A phenylalanine near the start of the target's chain sat at one side of a largely helical, hydrophobic site. The target was the Fe-containing alcohol dehydrogenase-like C-terminal domain-containing protein of Dactylosporangium siamense, and the binder was a 63-residue minibinder. All structures and effects were computed, not measured, with each effect judged by comparing predicted interfaces.

Target sequence: MSYGSMLAGLAFSHAGNAAPHAFQYLIGAATHTPHGLGVGLLLPYALDAAKDAIGDRLTVLAGVCGLDVTDASDAEGADTFLTWLDGLLADIGIPATLADIGVARADLPRFAEMAGGITRLIQNHPGPTDTASLTAILEAAWIGDRTYQTDLRRRGR

Starting binder: PETMQEIIKEILKAMANPDGEDGEEKIEEVEKKVKEFIESTDDPEAKEAIKDLVDFALSIYKN

Co-folded model of the target and the binder:
Amino acid sequence: MSYGSMLAGLAFSHAGNAAPHAFQYLIGAATHTPHGLGVGLLLPYALDAAKDAIGDRLTVLAGVCGLDVTDASDAEGADTFLTWLDGLLADIGIPATLADIGVARADLPRFAEMAGGITRLIQNHPGPTDTASLTAILEAAWIGDRTYQTDLRRRGR
Amino acid sequence: PETMQEIIKEILKAMANPDGEDGEEKIEEVEKKVKEFIESTDDPEAKEAIKDLVDFALSIYKN
Repeated sequence: MSYGSMLAGLAFSHAGNAAPHAFQYLIGAATHTPHGLGVGLLLPYALDAAKDAIGDRLTVLAGVCGLDVTDASDAEGADTFLTWLDGLLADIGIPATLADIGVARADLPRFAEMAGGITRLIQNHPGPTDTASLTAILEAAWIGDRTYQTDLRRRGR
Repeated sequence: PETMQEIIKEILKAMANPDGEDGEEKIEEVEKKVKEFIESTDDPEAKEAIKDLVDFALSIYKN
């Protein structure tokens, strides 16, 4: 499909393809995980981390999927879409957590630092790309809790 | 609504198993469904959303 390749600022082609792709490049080599499986695993966590920037687009996606976004804020609509996405990924057999595919939790900061150095991919991530911010995405994916690091950051840690 | 959910499911399923026996056949089927969706809807936000998903899946598959 080539019709959408010239469009910019989209949720999946920017936020979904930036950090998950950079992380999977490293994690796939370490775990022998198929490329698309690893990207799919990481997708909800990367989109959640970017939802301040793309929550409106995630809400649109939720609405076109027939999900109830009546009176939803951008954050609520994004959470509605991401919750549906979690279930869909489970239904098609994608593991929910990095722990499930054998990633050592101790390796996450190293993977985050190396992924941050893959500038051609990470430049499209709409949120912070410092090592601590990228590690927070990987920690959420390792634990299986999209809100863990974001909630701590918003509360001042 | 159900059609969009089904399209997203097939896109992500094809992405997750691109080396599968029928991976190319699944991508062709998804492209056909996407063309039908775009031709059948007047909702520009729905068109943009599905184009975004297709671009995402193609970038992963062709990687």

The binder's first helix lay against the target's Cys65, Trp84, Leu88 and Ile92. Its third helix ran from the target's Val60 past that phenylalanine, Phe12, to Val39. Each step edited the parent sequence, meaning the best binder so far.

## Step 1: Leu53 and Phe56

Valine in place of Leu53, with tyrosine in place of Phe56, left the rank about the same. The binder shifted, and both positions traded the target's Phe12 for other contacts, including Leu61 and Leu47. Binder Asp52 lost its hydrogen bonds while the first helix gained packing, so gains and losses may have cancelled.

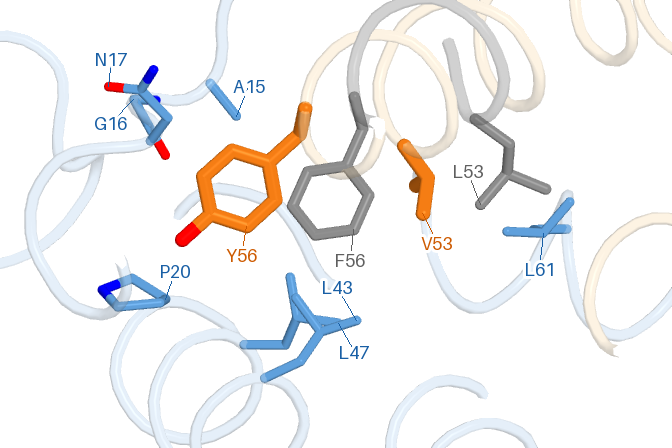
Tyrosine at 56 and valine at 53 near target Pro20, Leu43 and Leu61, with old side chains gray, new ones orange and target residues blue. The close-ups each come from a single predicted structure, whose polar contacts are dashed; the text counts only contacts that most of the models share.

## Step 2: Met4

Proline in place of Met4 was predicted to impair binding. Methionine had packed against the target's Val64 and Cys65, whereas proline reached only Val64. Proline also lacks a backbone NH, which may have disturbed the first helix.

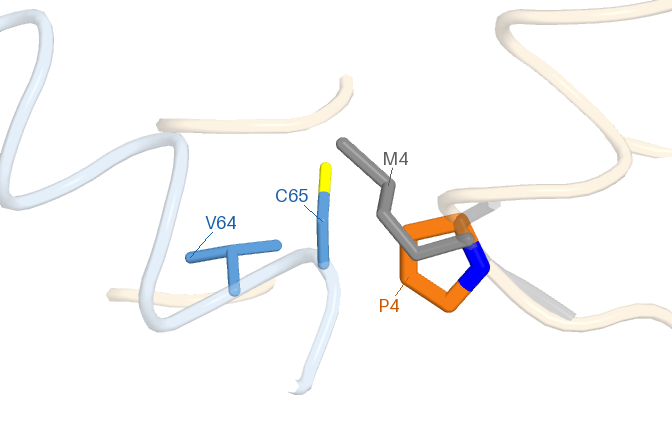
Proline in place of Met4, beside target Val64 and Cys65.

## Step 3: Gln5 and Ala49

With aspartate in place of Gln5 and leucine in place of Ala49, predicted binding was far weaker. No reliable placement emerged. Glutamine had hydrogen-bonded to the target's Trp84 and Cys65 backbone, and the shorter aspartate has no side-chain donor. Leucine might equally have crowded the target's Leu61.

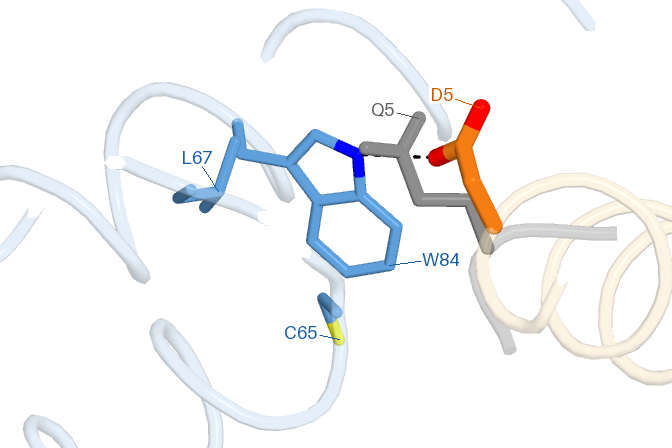
Aspartate in place of Gln5, near target Cys65 and Trp84.

## Step 4: Asp52 and Leu53

A variant with tyrosine in place of Asp52 and methionine in place of Leu53 ranked lower. Aspartate had hydrogen-bonded to the target's Phe12 backbone and Ser13, but tyrosine found no stable partner. As the binder moved, residue 53 switched to the target's Leu61, and binder Phe56 also left Phe12.

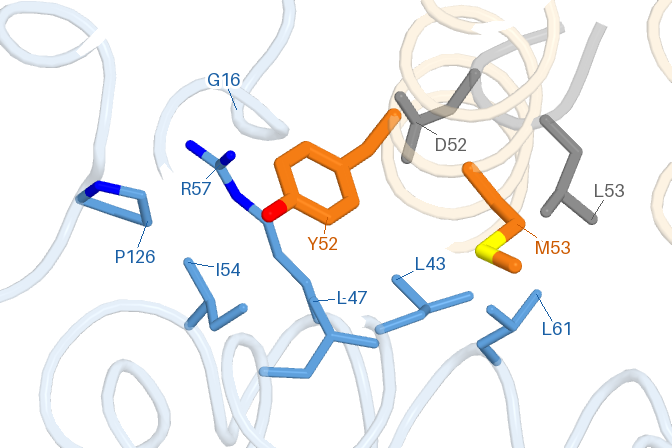
Tyrosine at 52 and methionine at 53, with target Leu43, Arg57 and Leu61.

## Step 5: Lys9

Arginine in place of Lys9 made no clear difference to predicted binding. It preserved the packing on the target's Leu88 and Ile92 and added a salt bridge to Asp91. Such pairs often contribute little when water competes for both charges.

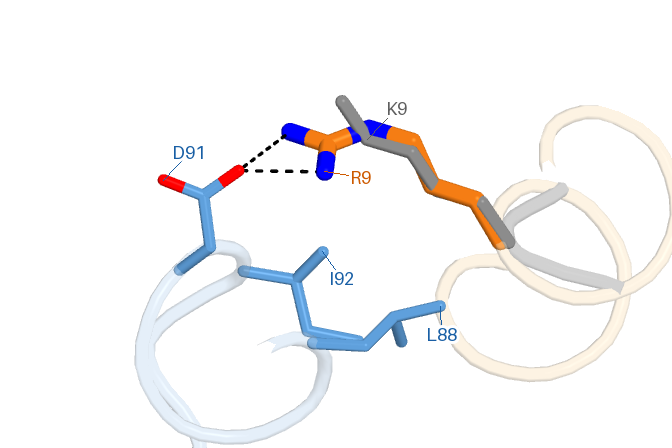
Arginine in place of Lys9, with target Leu88, Asp91 and Ile92.

## Step 6: Glu45 and Phe56

Predicted binding weakened with tryptophan in place of Glu45 and methionine in place of Phe56. The binder's position became uncertain. The ring at 56 had spanned the target's Phe12, Val39 and Leu43, which a flexible chain might cover poorly, although bulky tryptophan near Val60 could also have been responsible.

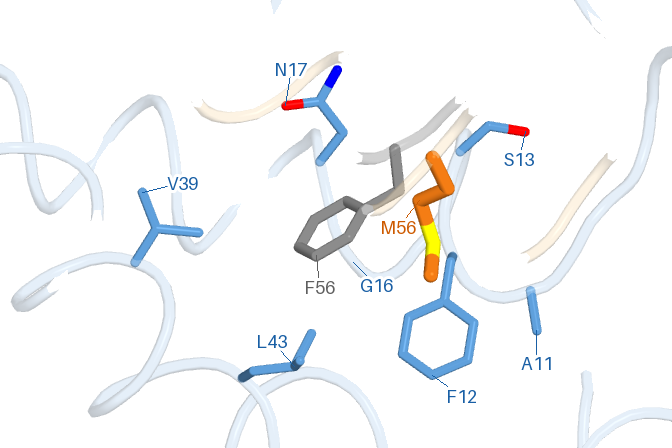
Methionine in place of Phe56, laid onto the earlier design's pose, near target Phe12, Val39 and Leu43.

## Step 7: Met15 and Asp52

Phenylalanine in place of Met15, together with asparagine in place of Asp52, lowered the rank. The complex could not be modelled with confidence. Methionine had only grazed the target's Gly36, Val39 and Gly40, where a rigid ring may not have fitted. Asparagine meanwhile removed the charge from a hydrogen-bonding side chain.

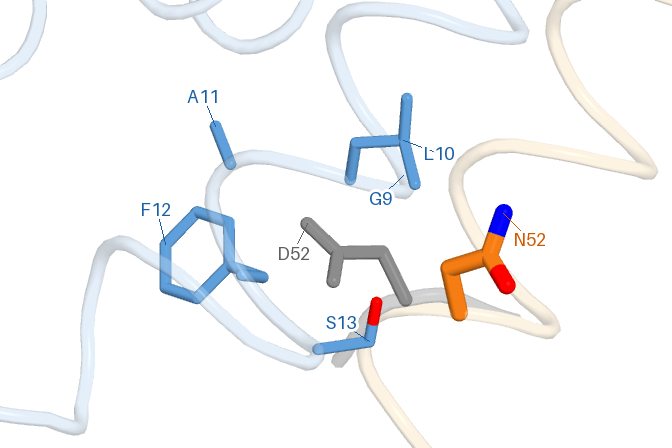
Asparagine in place of Asp52, beside target Phe12 and Ser13.

## Step 8: Pro1 and Phe56

Glutamine in place of Pro1 and aspartate in place of Phe56 were together predicted to impair binding. No dependable binding geometry remained. Since proline had hardly reached the target, the likelier cause was a charge facing the target's nonpolar Phe12, Val39 and Leu43.

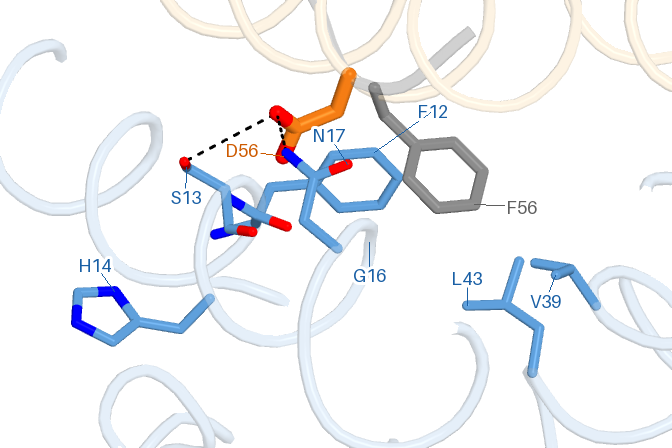
Aspartate in place of Phe56, among target Phe12, Val39 and Leu43.

## Step 9: Ile8

With threonine in place of Ile8, the design ranked far lower. This lone edit left the binder without a convincing placement. Isoleucine had rested on the target's Trp84, and the smaller, polar threonine presumably covered that ring less well.

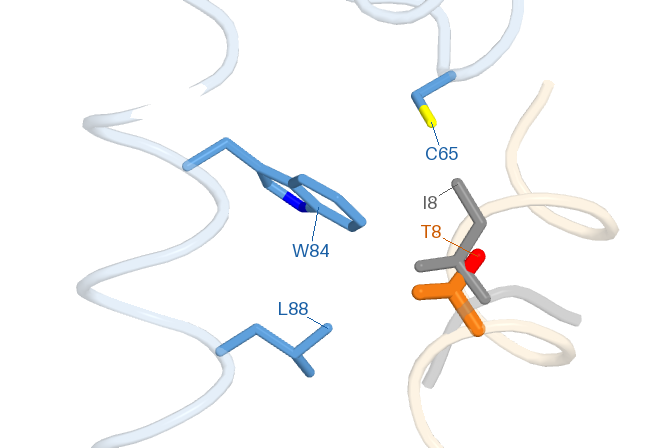
Threonine in place of Ile8, next to target Trp84 and Leu88.

## Step 10: Leu53 and Ile60

Phenylalanine in place of both Leu53 and Ile60 made predicted binding far stronger. Residue 53 kept the target's Phe12 and added Leu43, Leu61 and Phe81, while residue 60 extended from Val39 to Pro20 and His21. The binder shifted, and its Asp52 exchanged hydrogen bonds for a salt bridge with the target's Arg57. The rings probably filled underused space, though their shares could not be separated. Both entered the parent sequence.

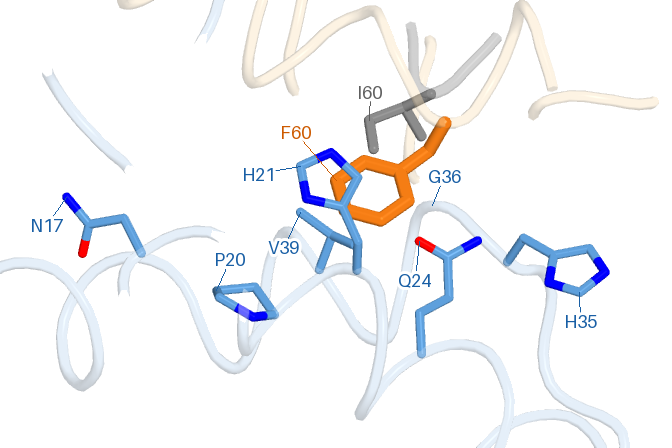
Phenylalanine in place of Ile60, with target Pro20, His21 and Val39.

## Step 11: Ala49

Valine in place of Ala49 ranked higher. In the parent's pose, alanine had touched only the target's Val60, while valine also reached Arg57 and Leu61. Its two extra methyl groups apparently closed a small gap, and the edit was carried forward.

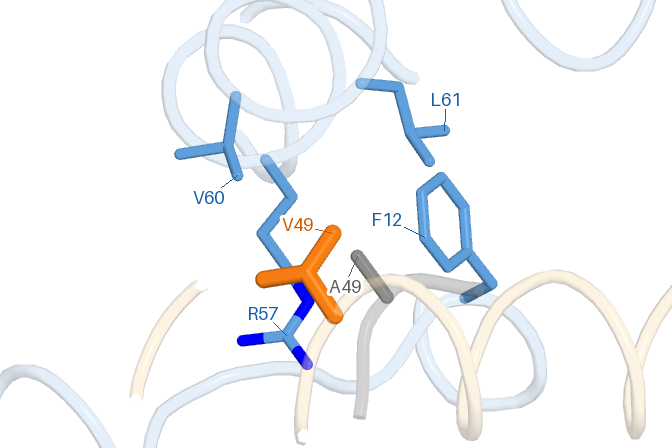
Valine in place of Ala49, against target Arg57, Val60 and Leu61.

## Step 12: Ile8 and Phe56

The rank held steady with leucine in place of Ile8 and tyrosine in place of Phe56. Leucine still met the target's Phe81 and Trp84, and tyrosine retained Phe12, Ser13, Asn17 and Leu43. Position 8 seemed to need hydrophobic bulk more than one exact shape.

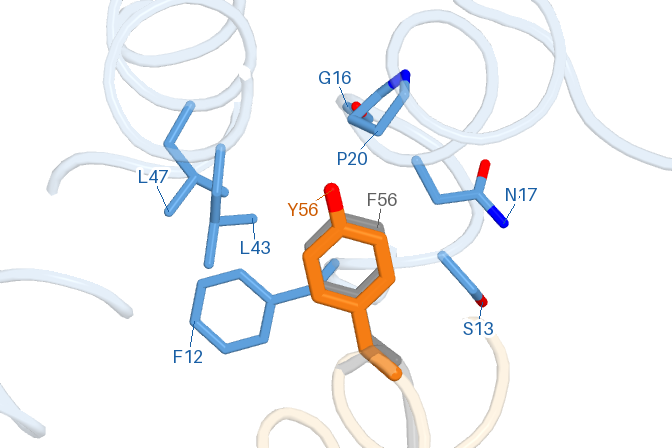
Tyrosine in place of Phe56, near target Phe12, Asn17 and Leu43.

## Step 13: Met4 and Ser59

Leucine in place of Met4, paired with phenylalanine in place of Ser59, left predicted binding essentially unchanged. Leucine took over the packing on the target's Val64 and Cys65. Residue 59 merely brushed the target before and after, so its new ring had little to cover.

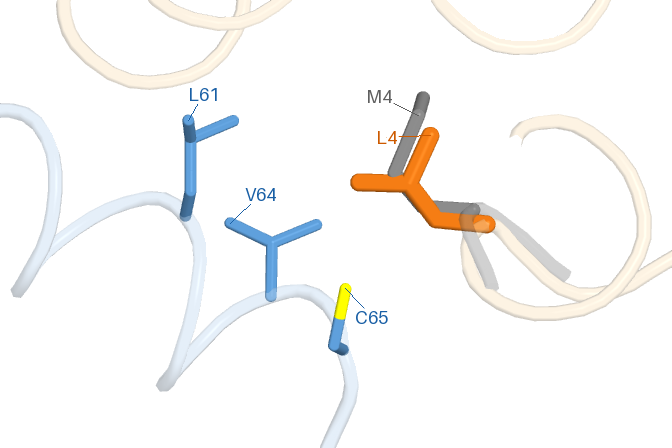
Leucine in place of Met4, beside target Val64 and Cys65.

## Step 14: Met15 and Glu45

Isoleucine in place of Met15 and arginine in place of Glu45 were jointly predicted to improve binding. Residue 15 moved from the target's Val39 to Gly36. Residue 45 gave up packing on the target's Val60 for a salt bridge with Asp56, despite the like charge of nearby Arg57. Either change could have helped, and both joined the parent sequence.

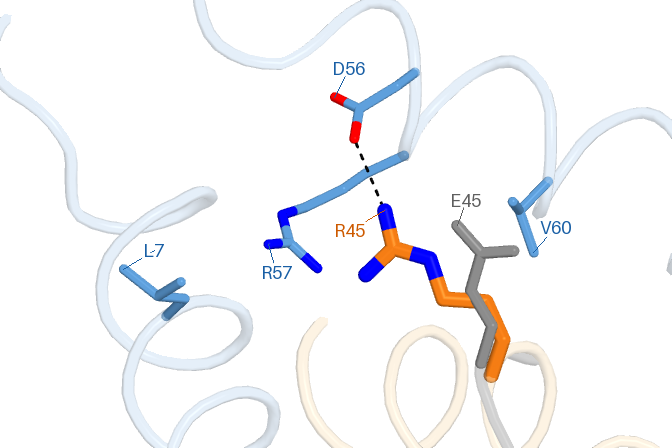
Arginine in place of Glu45, near target Asp56, Arg57 and Val60.

## Step 15: Lys13 and Ile50

Leucine in place of both Lys13 and Ile50 ranked about level with the parent sequence. The positions still touched the target's Ile92 and Val64, respectively. Lysine's hydrocarbon stem had probably already supplied what leucine offered.

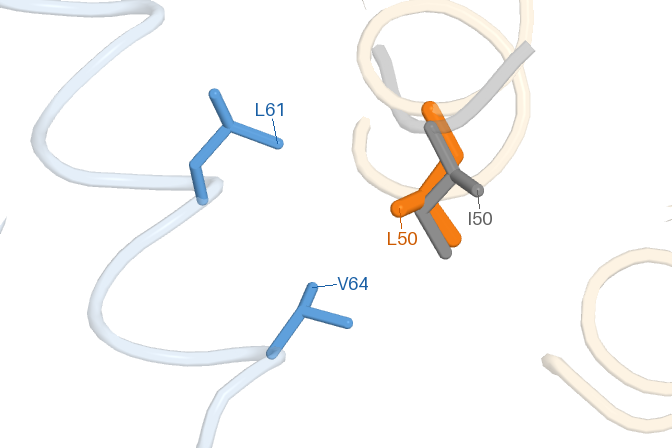
Leucine in place of Ile50, with target Leu61 and Val64.

## Step 16: Lys9 and Lys13

Predicted binding stayed much the same with histidine in place of Lys9 and glutamine in place of Lys13. Contacts with the target's Leu88 and Ile92 persisted, suggesting that neither positive charge was needed.

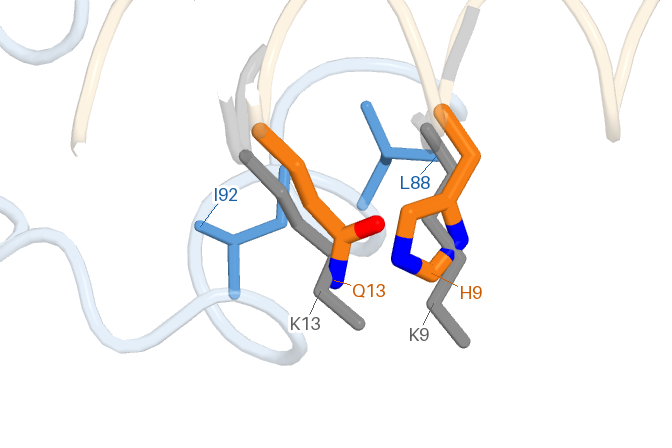
Histidine at 9 and glutamine at 13, beside target Leu88 and Ile92.

## Step 17: Phe56

Tyrosine in place of Phe56, this time alone, had no evident effect on rank. It kept the target's Phe12, Asn17 and Leu43 and added Leu47. The hydroxyl seemed tolerated but gained no hydrogen bond to the target.

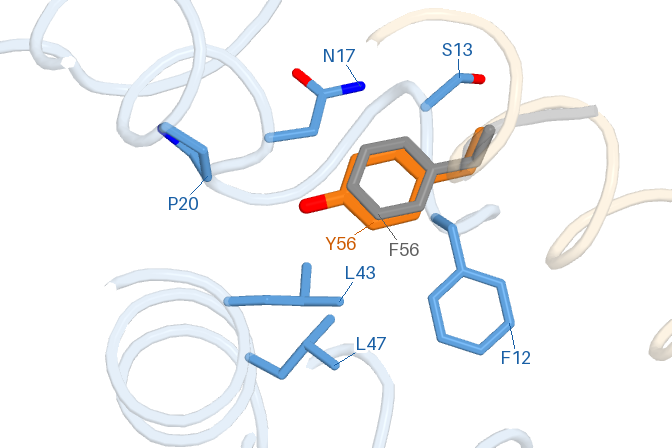
Tyrosine in place of Phe56, with target Phe12, Leu43 and Leu47.

## Step 18: Val49 and Phe60

Aspartate in place of Val49, with asparagine in place of Phe60, gave weaker predicted binding. Aspartate formed a salt bridge with the target's Arg57 but placed a charge against Val60 and Leu61. Asparagine hydrogen-bonded to the target's His21 but lost Pro20. The polar bonds apparently could not repay the lost hydrophobic cover.

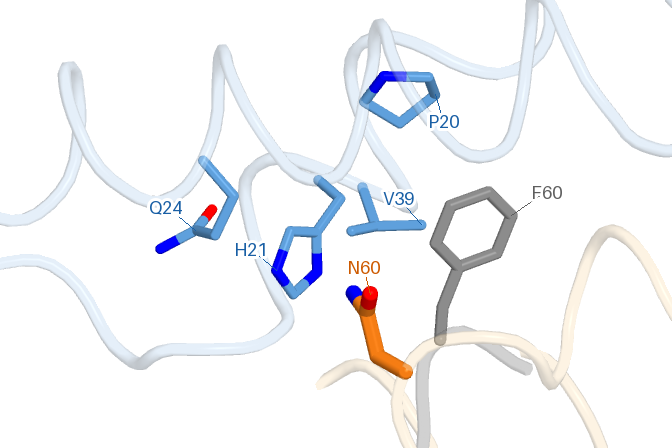
Asparagine in place of Phe60, near target Pro20, His21 and Val39.

## Step 19: Arg45 and Asn63

With alanine in place of Arg45 and glutamine in place of Asn63, the design ranked about the same. The salt bridge to the target's Asp56 disappeared, as did backbone hydrogen bonds from residue 63 to the target's Gln24 and His35. Those links therefore looked dispensable.

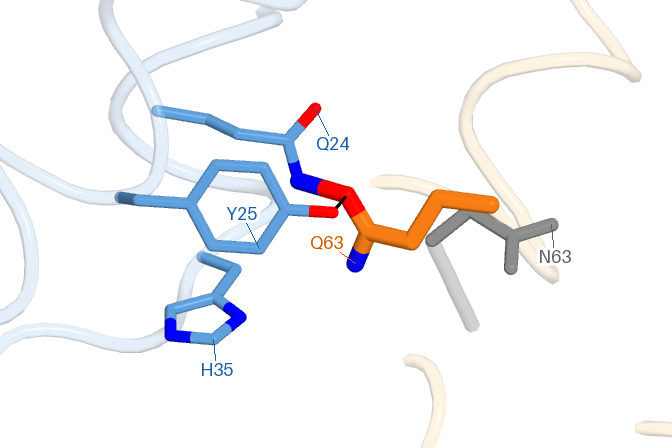
Glutamine in place of Asn63, near target Gln24, Tyr25 and His35.

## The best design

The step 14 design was the best, ranking far higher than the start with a confidently predicted interface. It carried Ile15, Arg45, Val49, Phe53 and Phe60.

Final binder: PETMQEIIKEILKAIANPDGEDGEEKIEEVEKKVKEFIESTDDPRAKEVIKDFVDFALSFYKN

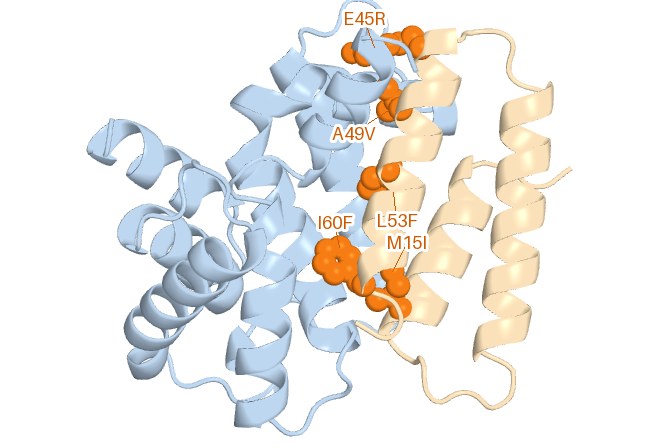
The final complex, with the target pale blue, the binder pale orange and side chains that differ from the start as orange spheres.

## What the target wants

The predictions favored hydrophobic cover from both binder helices. On the third, that meant phenylalanines at 53 and 60, facing the target's Phe12 and Leu61 and its Pro20, His21 and Val39, respectively. Between them, position 56 accepted phenylalanine or tyrosine, while valine suited position 49 beside the target's Val60.

On the first helix, the predictions favored isoleucine or leucine at 8 against the target's Trp84, and methionine or leucine at 4. Gln5 kept its hydrogen bonds and Ile15 came with a gain, though neither was tested alone. Positions 9, 13 and 59 were permissive, and added salt bridges were no dependable route to stronger predicted binding.

The edits to avoid were proline at 4 and threonine at 8. Paired edits also argued, less directly, against aspartate at 5, 49 or 56, replacing Asp52, and giving up the ring at 56 or 60.